Researcher: The target is an SDR family NAD(P)-dependent oxidoreductase from the Terrabacteria group.

Its sequence is: MGKIDGKNVVVTGASRGIGAEIARLFAAEGGNVICAARTLREGEHPLEGSLEKTVSDIRENGGEATASTVNISLEEDCVRLFDETHEIYGDVDILVNNAALTYFVPIKDYVIRRWKRSWEVNFHAPFILSQLALIDMLKNKSGNIVNISQFLVFI

The starting minibinder, 67 residues long, is: PQYLLIIEVYELVEDEDGEWRLRPTLYVGRAEEEDDIVRFYFIRYDADGNATEVEDPLEFPAKAFDN

Predicted complex (target, then binder):
Amino acid sequence: MGKIDGKNVVVTGASRGIGAEIARLFAAEGGNVICAARTLREGEHPLEGSLEKTVSDIRENGGEATASTVNISLEEDCVRLFDETHEIYGDVDILVNNAALTYFVPIKDYVIRRWKRSWEVNFHAPFILSQLALIDMLKNKSGNIVNISQFLVFI
Amino acid sequence: PQYLLIIEVYELVEDEDGEWRLRPTLYVGRAEEEDDIVRFYFIRYDADGNATEVEDPLEFPAKAFDN
């Protein structure tokens, strides 16, 4: 029996890296995990990883997880993510804001459109997702929000 | 390049005035890497502001930090 048996968890950026590992950890502790990201199938993105792989790894270990393909820079996708979560598992107990978009270019070469896109993913989406999660959490008088931030320092 | 990972955990709690707030309860206190494992050690703050070091670290494969 796990530490969060029966709790519903949403993890963004869950197709690879830290997000996928966090999803595995919550599922191993008994959570029902919605794994959210843009990449559903292996090979759809230049970087390795997919929601299919994250979910299959969890299920092979006896955990519960479901993939949700979303672009969190779009508010309507954030709303749809929560609608899907409600349909599949129910109210959200734990939100993990892990998805990020970082362009590793010098400031002098940075295209403003890409800066605006990074702002949508890194700041607006966590706020919108937190608002959606709080609807469930305030109703149930319980919940946790986990924010993961990664910074790259050039020396 | 160097990575700095920040992990913040918030808990929904009711304050003394009956208002619901998100209270930060865990922060990364220190990190270390040994072999292919990265370990994060957390500091927990209770409602009275007392700090307790969490004994068990959160472990990730070092590959989880490869983008």

Where does it sit?

Modeller: Its first strand pairs, backbone to backbone, with the target's G143 to V153, while its far end lies against the helix carrying the target's I18 and E21. All structures here are computed, so every binding effect is a prediction, not a measurement.

Researcher: Take Q to I at position 2 and I to L at position 6. The binder's Q2 pairs with target V153; its I6 pairs with target S149 and touches F151.

Modeller: Computed binding is about the same, so the starting design remains the incumbent, the one to beat. Both pairings persist. I2 reaches target I155, but L6 loses F151 and binder A64 loses target I18, so gains and losses may cancel.

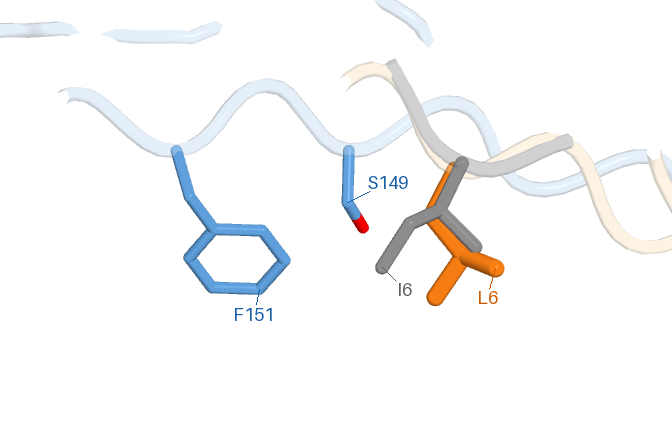
I to L at position 6 beside target S149 and F151, with the old side chain gray, the new one orange and target residues blue. Each close-up shows one of several predicted models, with close polar atoms joined by dashes; the text follows the consensus of the predictions, so the two can differ.

Researcher: What about L to Q at position 4 and A to P at position 64? L4 lies against target F151; A64 touches target G17 and I18, with a backbone hydrogen bond to the latter.

Modeller: This design is predicted to bind more weakly, and its placement is uncertain. Glutamine may suit the aromatic neighbour poorly, or proline may distort the binder's loop.

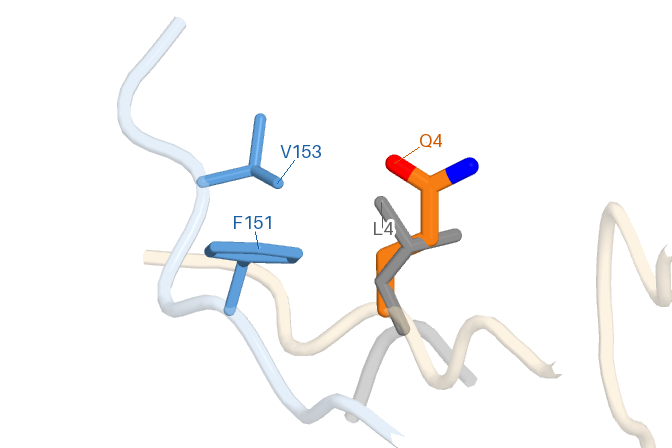
L to Q at position 4, with target F151 and V153.

Researcher: And L to G at position 4 with V to F at position 9? The old side chains touch target F151 and V146, respectively.

Modeller: Predicted binding hardly moves. G4 keeps only its backbone bond, F9 still meets V146, and binder L5 gains target I148. The leucine at position 4 seems dispensable in this combination.

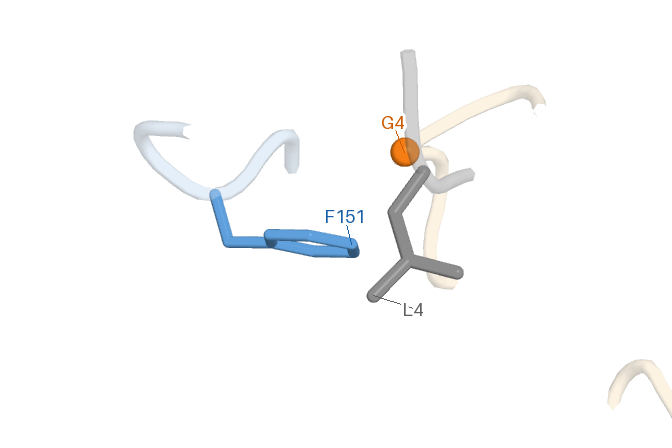
L to G at position 4, with target F151.

Researcher: Next come L to P at position 5 and L to K at position 12. L5 touches target Q150; L12 nestles among target M137, L138, K141 and S142 and pairs with G143.

Modeller: Computed binding goes down sharply, and no reliable arrangement emerges. Proline tends to disrupt strands, and lysine brings charge into a partly hydrophobic pocket; either could be responsible.

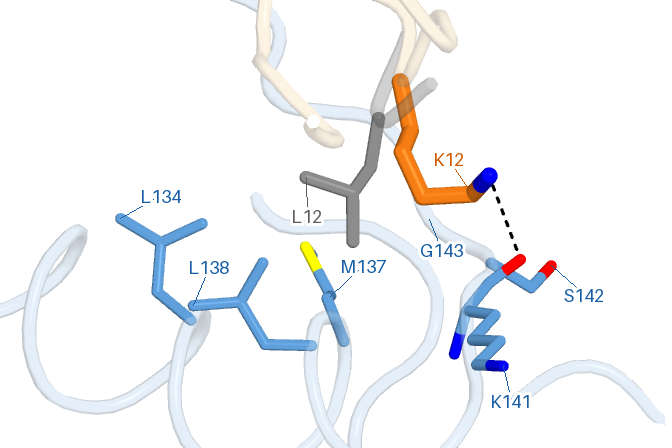
L to K at position 12, with target M137, L138, K141 and S142.

Researcher: Consider I to L at position 7 and F to Y at position 60. I7 contacts target I148, and F60 rests on target I18, E21 and I22.

Modeller: Weaker binding is predicted, without a trustworthy structure to inspect. Altered branching could disturb the strand, or tyrosine's hydroxyl could fit poorly against the helix.

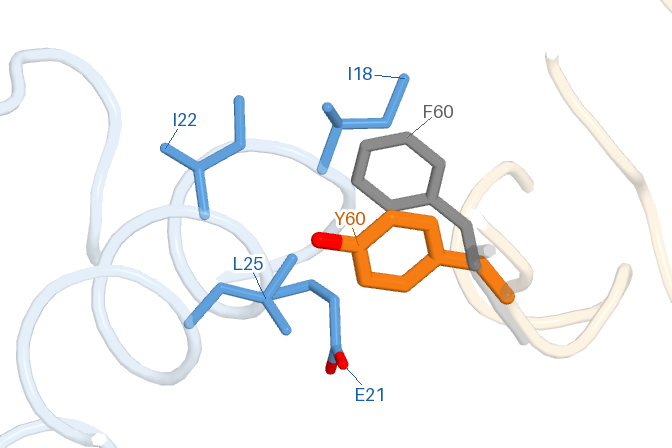
F to Y at position 60, overlaid on the earlier design's pose, with target I18, E21, I22 and L25.

Researcher: How about L to H at position 5 and E to F at position 59? L5 touches target Q150, while E59 has no lasting partner.

Modeller: Computed binding stays roughly level. H5 adds a hydrogen bond to Q150, and F59 finds no partner. Binder D66 gains a bond to target R16 as binder A64 loses target I18, perhaps an even trade.

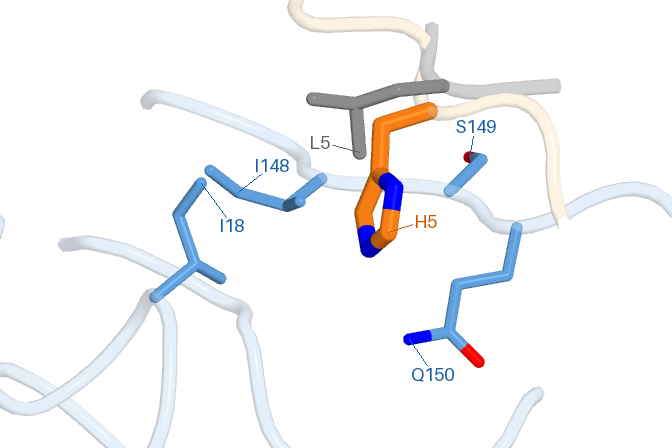
L to H at position 5, with target I18, I148, S149 and Q150.

Researcher: Now Q to I at position 2 with E to D at position 16. Q2 has its backbone bond to target V153; E16 sits in a loop without steady target contact.

Modeller: This design is predicted to bind much more tightly and becomes the incumbent. I2 keeps the bond and adds hydrophobic contact with target I155. Binder L4 and E8 gain packing on target V153 and N147, though some contacts elsewhere fade. Covering I155 plausibly helps, but I2 brings no net gain when paired with L6, so neither substitution earns sole credit.

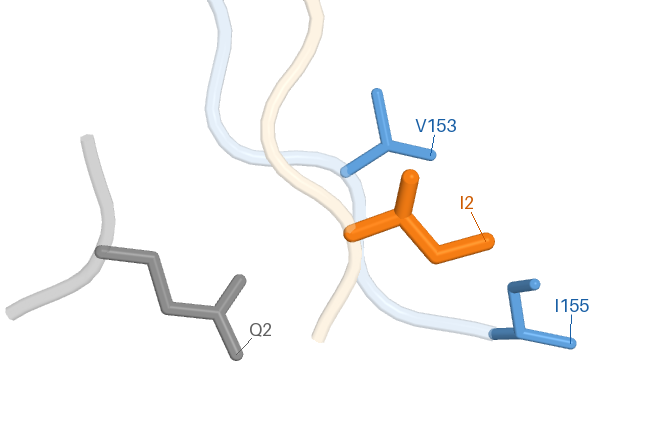
Q to I at position 2, with the old binder overlaid on the new pose beside target V153 and I155.

Researcher: Keeping both, add I to L at position 6 and E to A at position 33. I6 meets target S149 and F151; E33 has no regular partner.

Modeller: Computed binding goes down a long way. L6 retains both partners and A33 has none. Binder E8 loses packing on target N147, but other contacts appear, so the interface doesn't explain so large a drop.

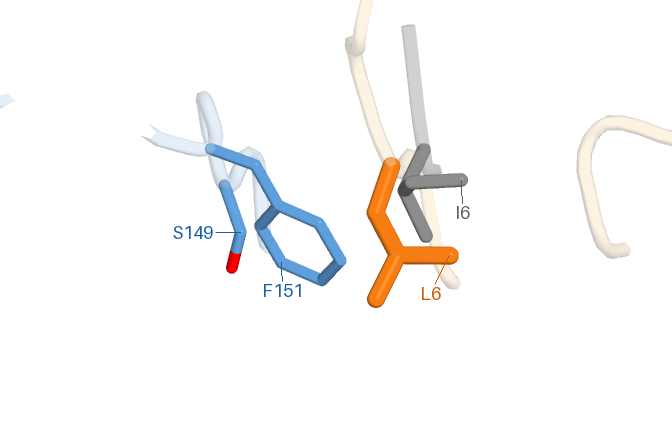
I to L at position 6, with target S149 and F151.

Researcher: What of E to S at position 8 and L to V at position 22? E8 touches target N147, bonding through backbone and side chain, and L22 touches target L134.

Modeller: The prediction is far weaker binding. S8 keeps only the backbone bond, and V22 loses steady contact. The shorter side chains probably cannot reach their partners.

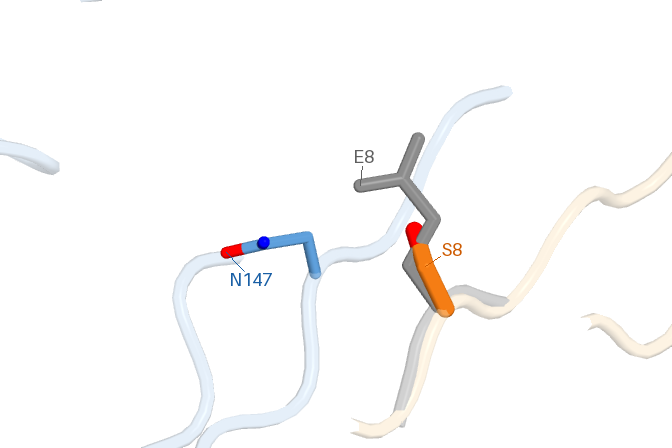
E to S at position 8, with target N147.

Researcher: Then P to R at position 24 and A to G at position 31, both in the binder's second strand and neither in steady contact with the target?

Modeller: Computed binding goes up, making this the incumbent. Neither new residue engages the target. Binder L4 shifts its packing from target V153 to F151 and binder L5 meets target Q150, while a few other contacts lapse. Replacing proline may ease the strand's geometry, but the contacts offer no clear cause.

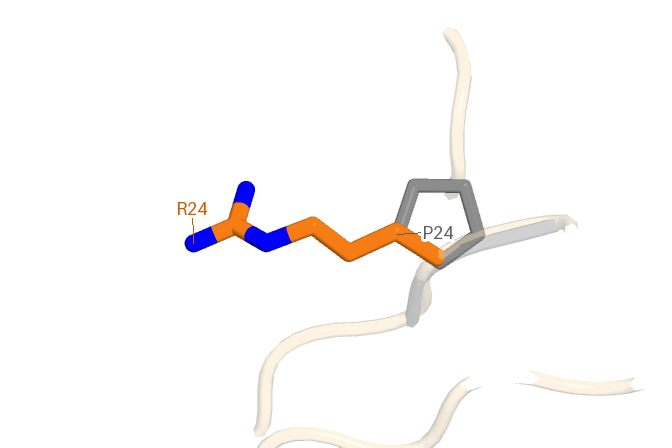
P to R at position 24, with no target residue near enough to draw.

Researcher: On that background, take I to L at position 6 and D to N at position 35. I6 still meets target S149 and F151; D35 has no stable partner.

Modeller: Predicted binding is essentially unchanged. L6 preserves those contacts and N35 makes none, as might be expected of conservative substitutions.

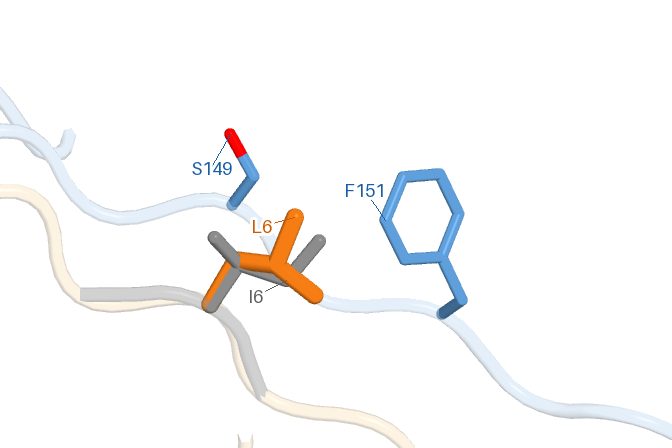
I to L at position 6, beside target S149 and F151.

Researcher: And E to S at position 8 with V to W at position 9? E8 bonds to target N147, and V9 touches target V146.

Modeller: Computed binding holds about steady. S8 loses the side-chain bond, while W9 spreads across target F26, N144 and V146 and hydrogen-bonds to N144. Tryptophan may compensate, or serine may cost little, which would implicate V22 in the earlier drop.

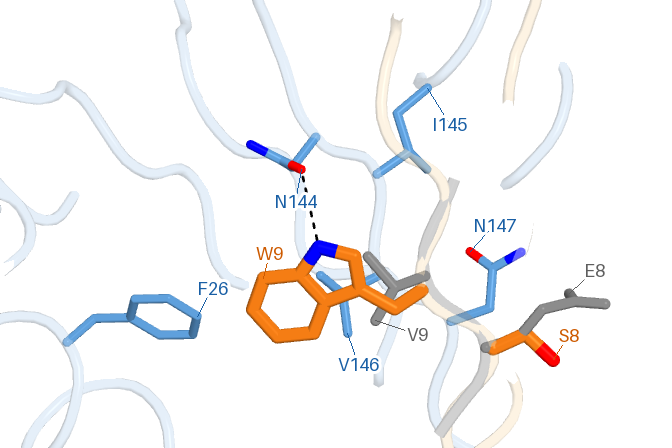
V to W at position 9 and E to S at position 8, with target F26, N144, V146 and N147.

Researcher: Consider Y to F at position 3 and A to R at position 64. Y3 touches target L152, and A64 target G17.

Modeller: This one is predicted to bind more weakly. F3 keeps L152. R64 forms a salt bridge with target E21 but approaches the target's own positive R24. Binder P61 and D66 lose target E21 and R16, suggesting that the long, charged side chain unsettles this end.

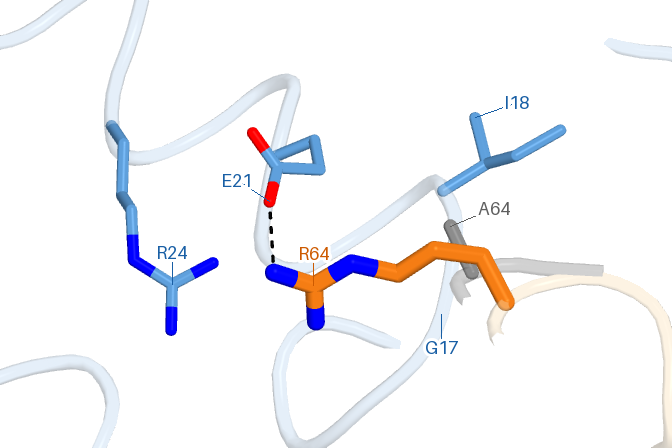
A to R at position 64, with target G17, I18, E21 and R24.

Researcher: What about F to Y at position 60 and N to R at position 67? F60 now covers target I18, E21 and L25; N67 grazes target R16 and L47.

Modeller: Computed binding goes down. Y60 loses L25, R67 only brushes target F104, and binder P61 and D66 again lose their partners. Both designs with Y60 fare worse, hinting that its hydroxyl is unwelcome, though neither isolates it.

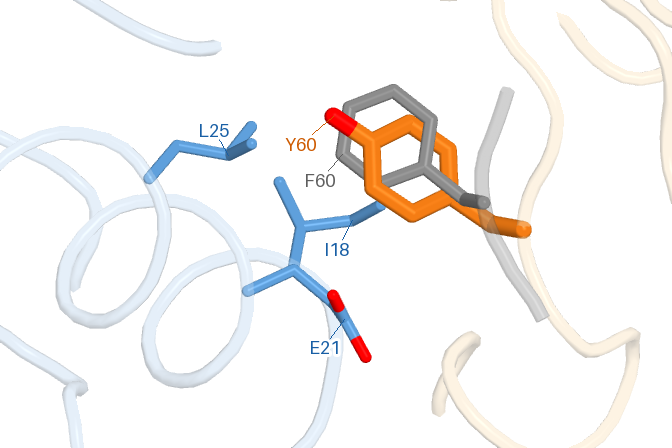
F to Y at position 60, with target I18, E21 and L25.

Researcher: Next, L to W at position 4 and N to K at position 67. L4 lies on target F151, and N67 skims target R16 and L47.

Modeller: There is little change in predicted binding. W4 reaches target V153 as well as F151, K67 grazes L47, and binder L5 loses target Q150. Position 4 apparently has room for bulk without needing it.

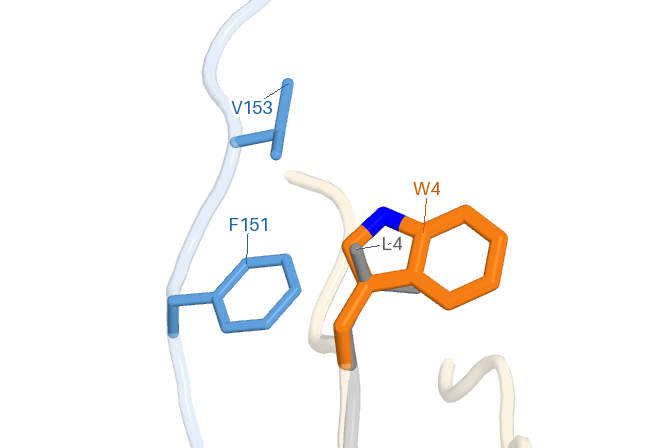
L to W at position 4, with target F151 and V153.

Researcher: And L to I at position 4 with F to M at position 60? L4 contacts target F151, and F60 target I18, E21 and L25.

Modeller: Modelled binding roughly matches the incumbent's. I4 keeps F151, whereas M60 retains only E21. A flexible nonpolar side chain may be an adequate substitute for the ring.

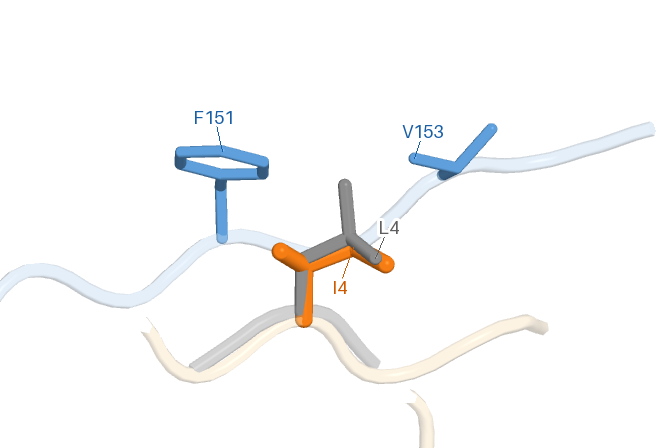
L to I at position 4, with target F151 and V153.

Researcher: Take I to L at position 6 with T to S at position 52. I6 meets target S149 and F151; T52 has no persistent contact.

Modeller: Computed binding stays about where it is, as do the contacts. Leucine again seems tolerated, so its earlier large loss may reflect A33 or that particular combination.

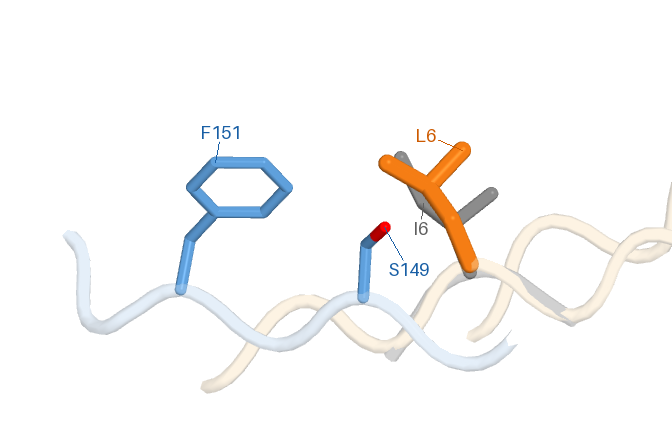
I to L at position 6, near target S149 and F151.

Researcher: What about P to G at position 1 and Y to P at position 10? P1 touches target L152 and F154, and Y10 pairs with the backbone of target I145.

Modeller: The design is predicted to bind far more weakly and cannot be placed reliably. Proline lacks the amide hydrogen used in strand pairing, making P10 the likelier cause, although losing P1's packing may contribute.

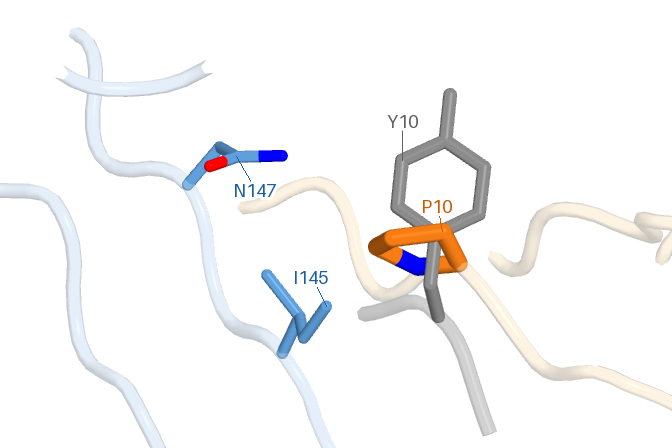
Y to P at position 10, with target I145 and N147.

Researcher: And E to Q at position 8 with A to Q at position 64? E8 bonds to target N147, and A64 sits against target G17.

Modeller: Computed binding goes down. Q8 keeps only its backbone bond. Q64 adds a hydrogen bond to target E21, but binder D66 loses target R16. As with arginine, a longer side chain may displace the loop.

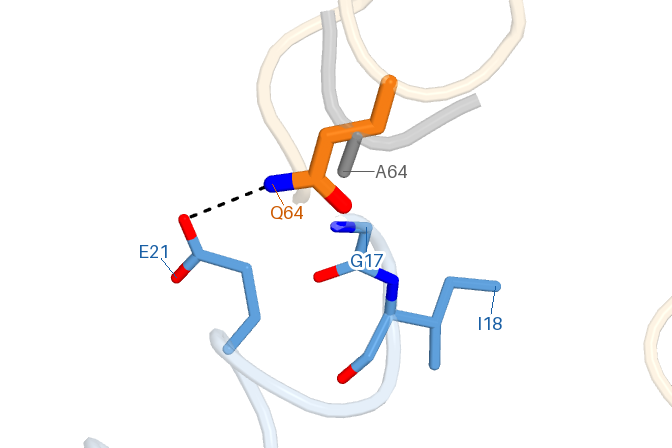
A to Q at position 64, with target G17, I18 and E21.

Researcher: Which design is best overall?

Modeller: The incumbent, which is predicted to bind far more tightly than the start. It carries Q to I at position 2, E to D at position 16, P to R at position 24 and A to G at position 31.

Its sequence is: PIYLLIIEVYELVEDDDGEWRLRRTLYVGRGEEEDDIVRFYFIRYDADGNATEVEDPLEFPAKAFDN

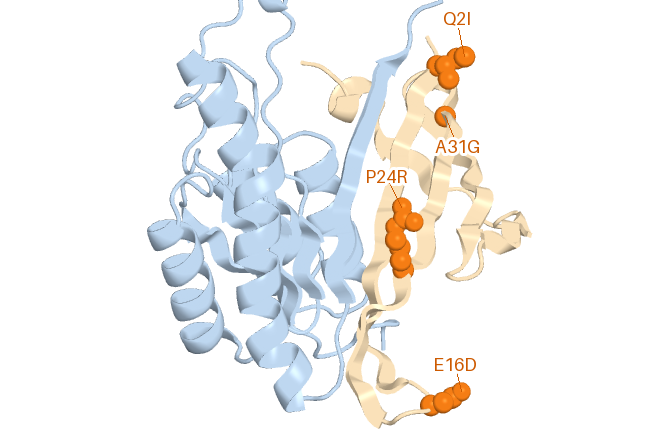
The final complex, with the target pale blue, the binder pale orange and side chains that differ from the start as orange spheres.

Researcher: So what does this target want from a binder?

Modeller: The predictions favor an unbroken strand, with binder positions 2, 4, 6, 8, 10 and 12 pairing with the target's backbone. They favor hydrophobic side chains at position 2 beside target I155, at 6 beside F151, at 12 between M137 and L138, and at 22, long enough to reach L134. Binder positions 4 and 9 accept varied sizes. Against the target's I18 helix, they favor a nonpolar residue at binder position 60 and a small one at 64.

They also favor keeping the binder's D16, R24 and G31, and avoiding proline within the pairing strand, lysine at 12, tyrosine at 60, and proline or long polar side chains at 64. Because the substitutions come in pairs, each single-position preference remains an inference.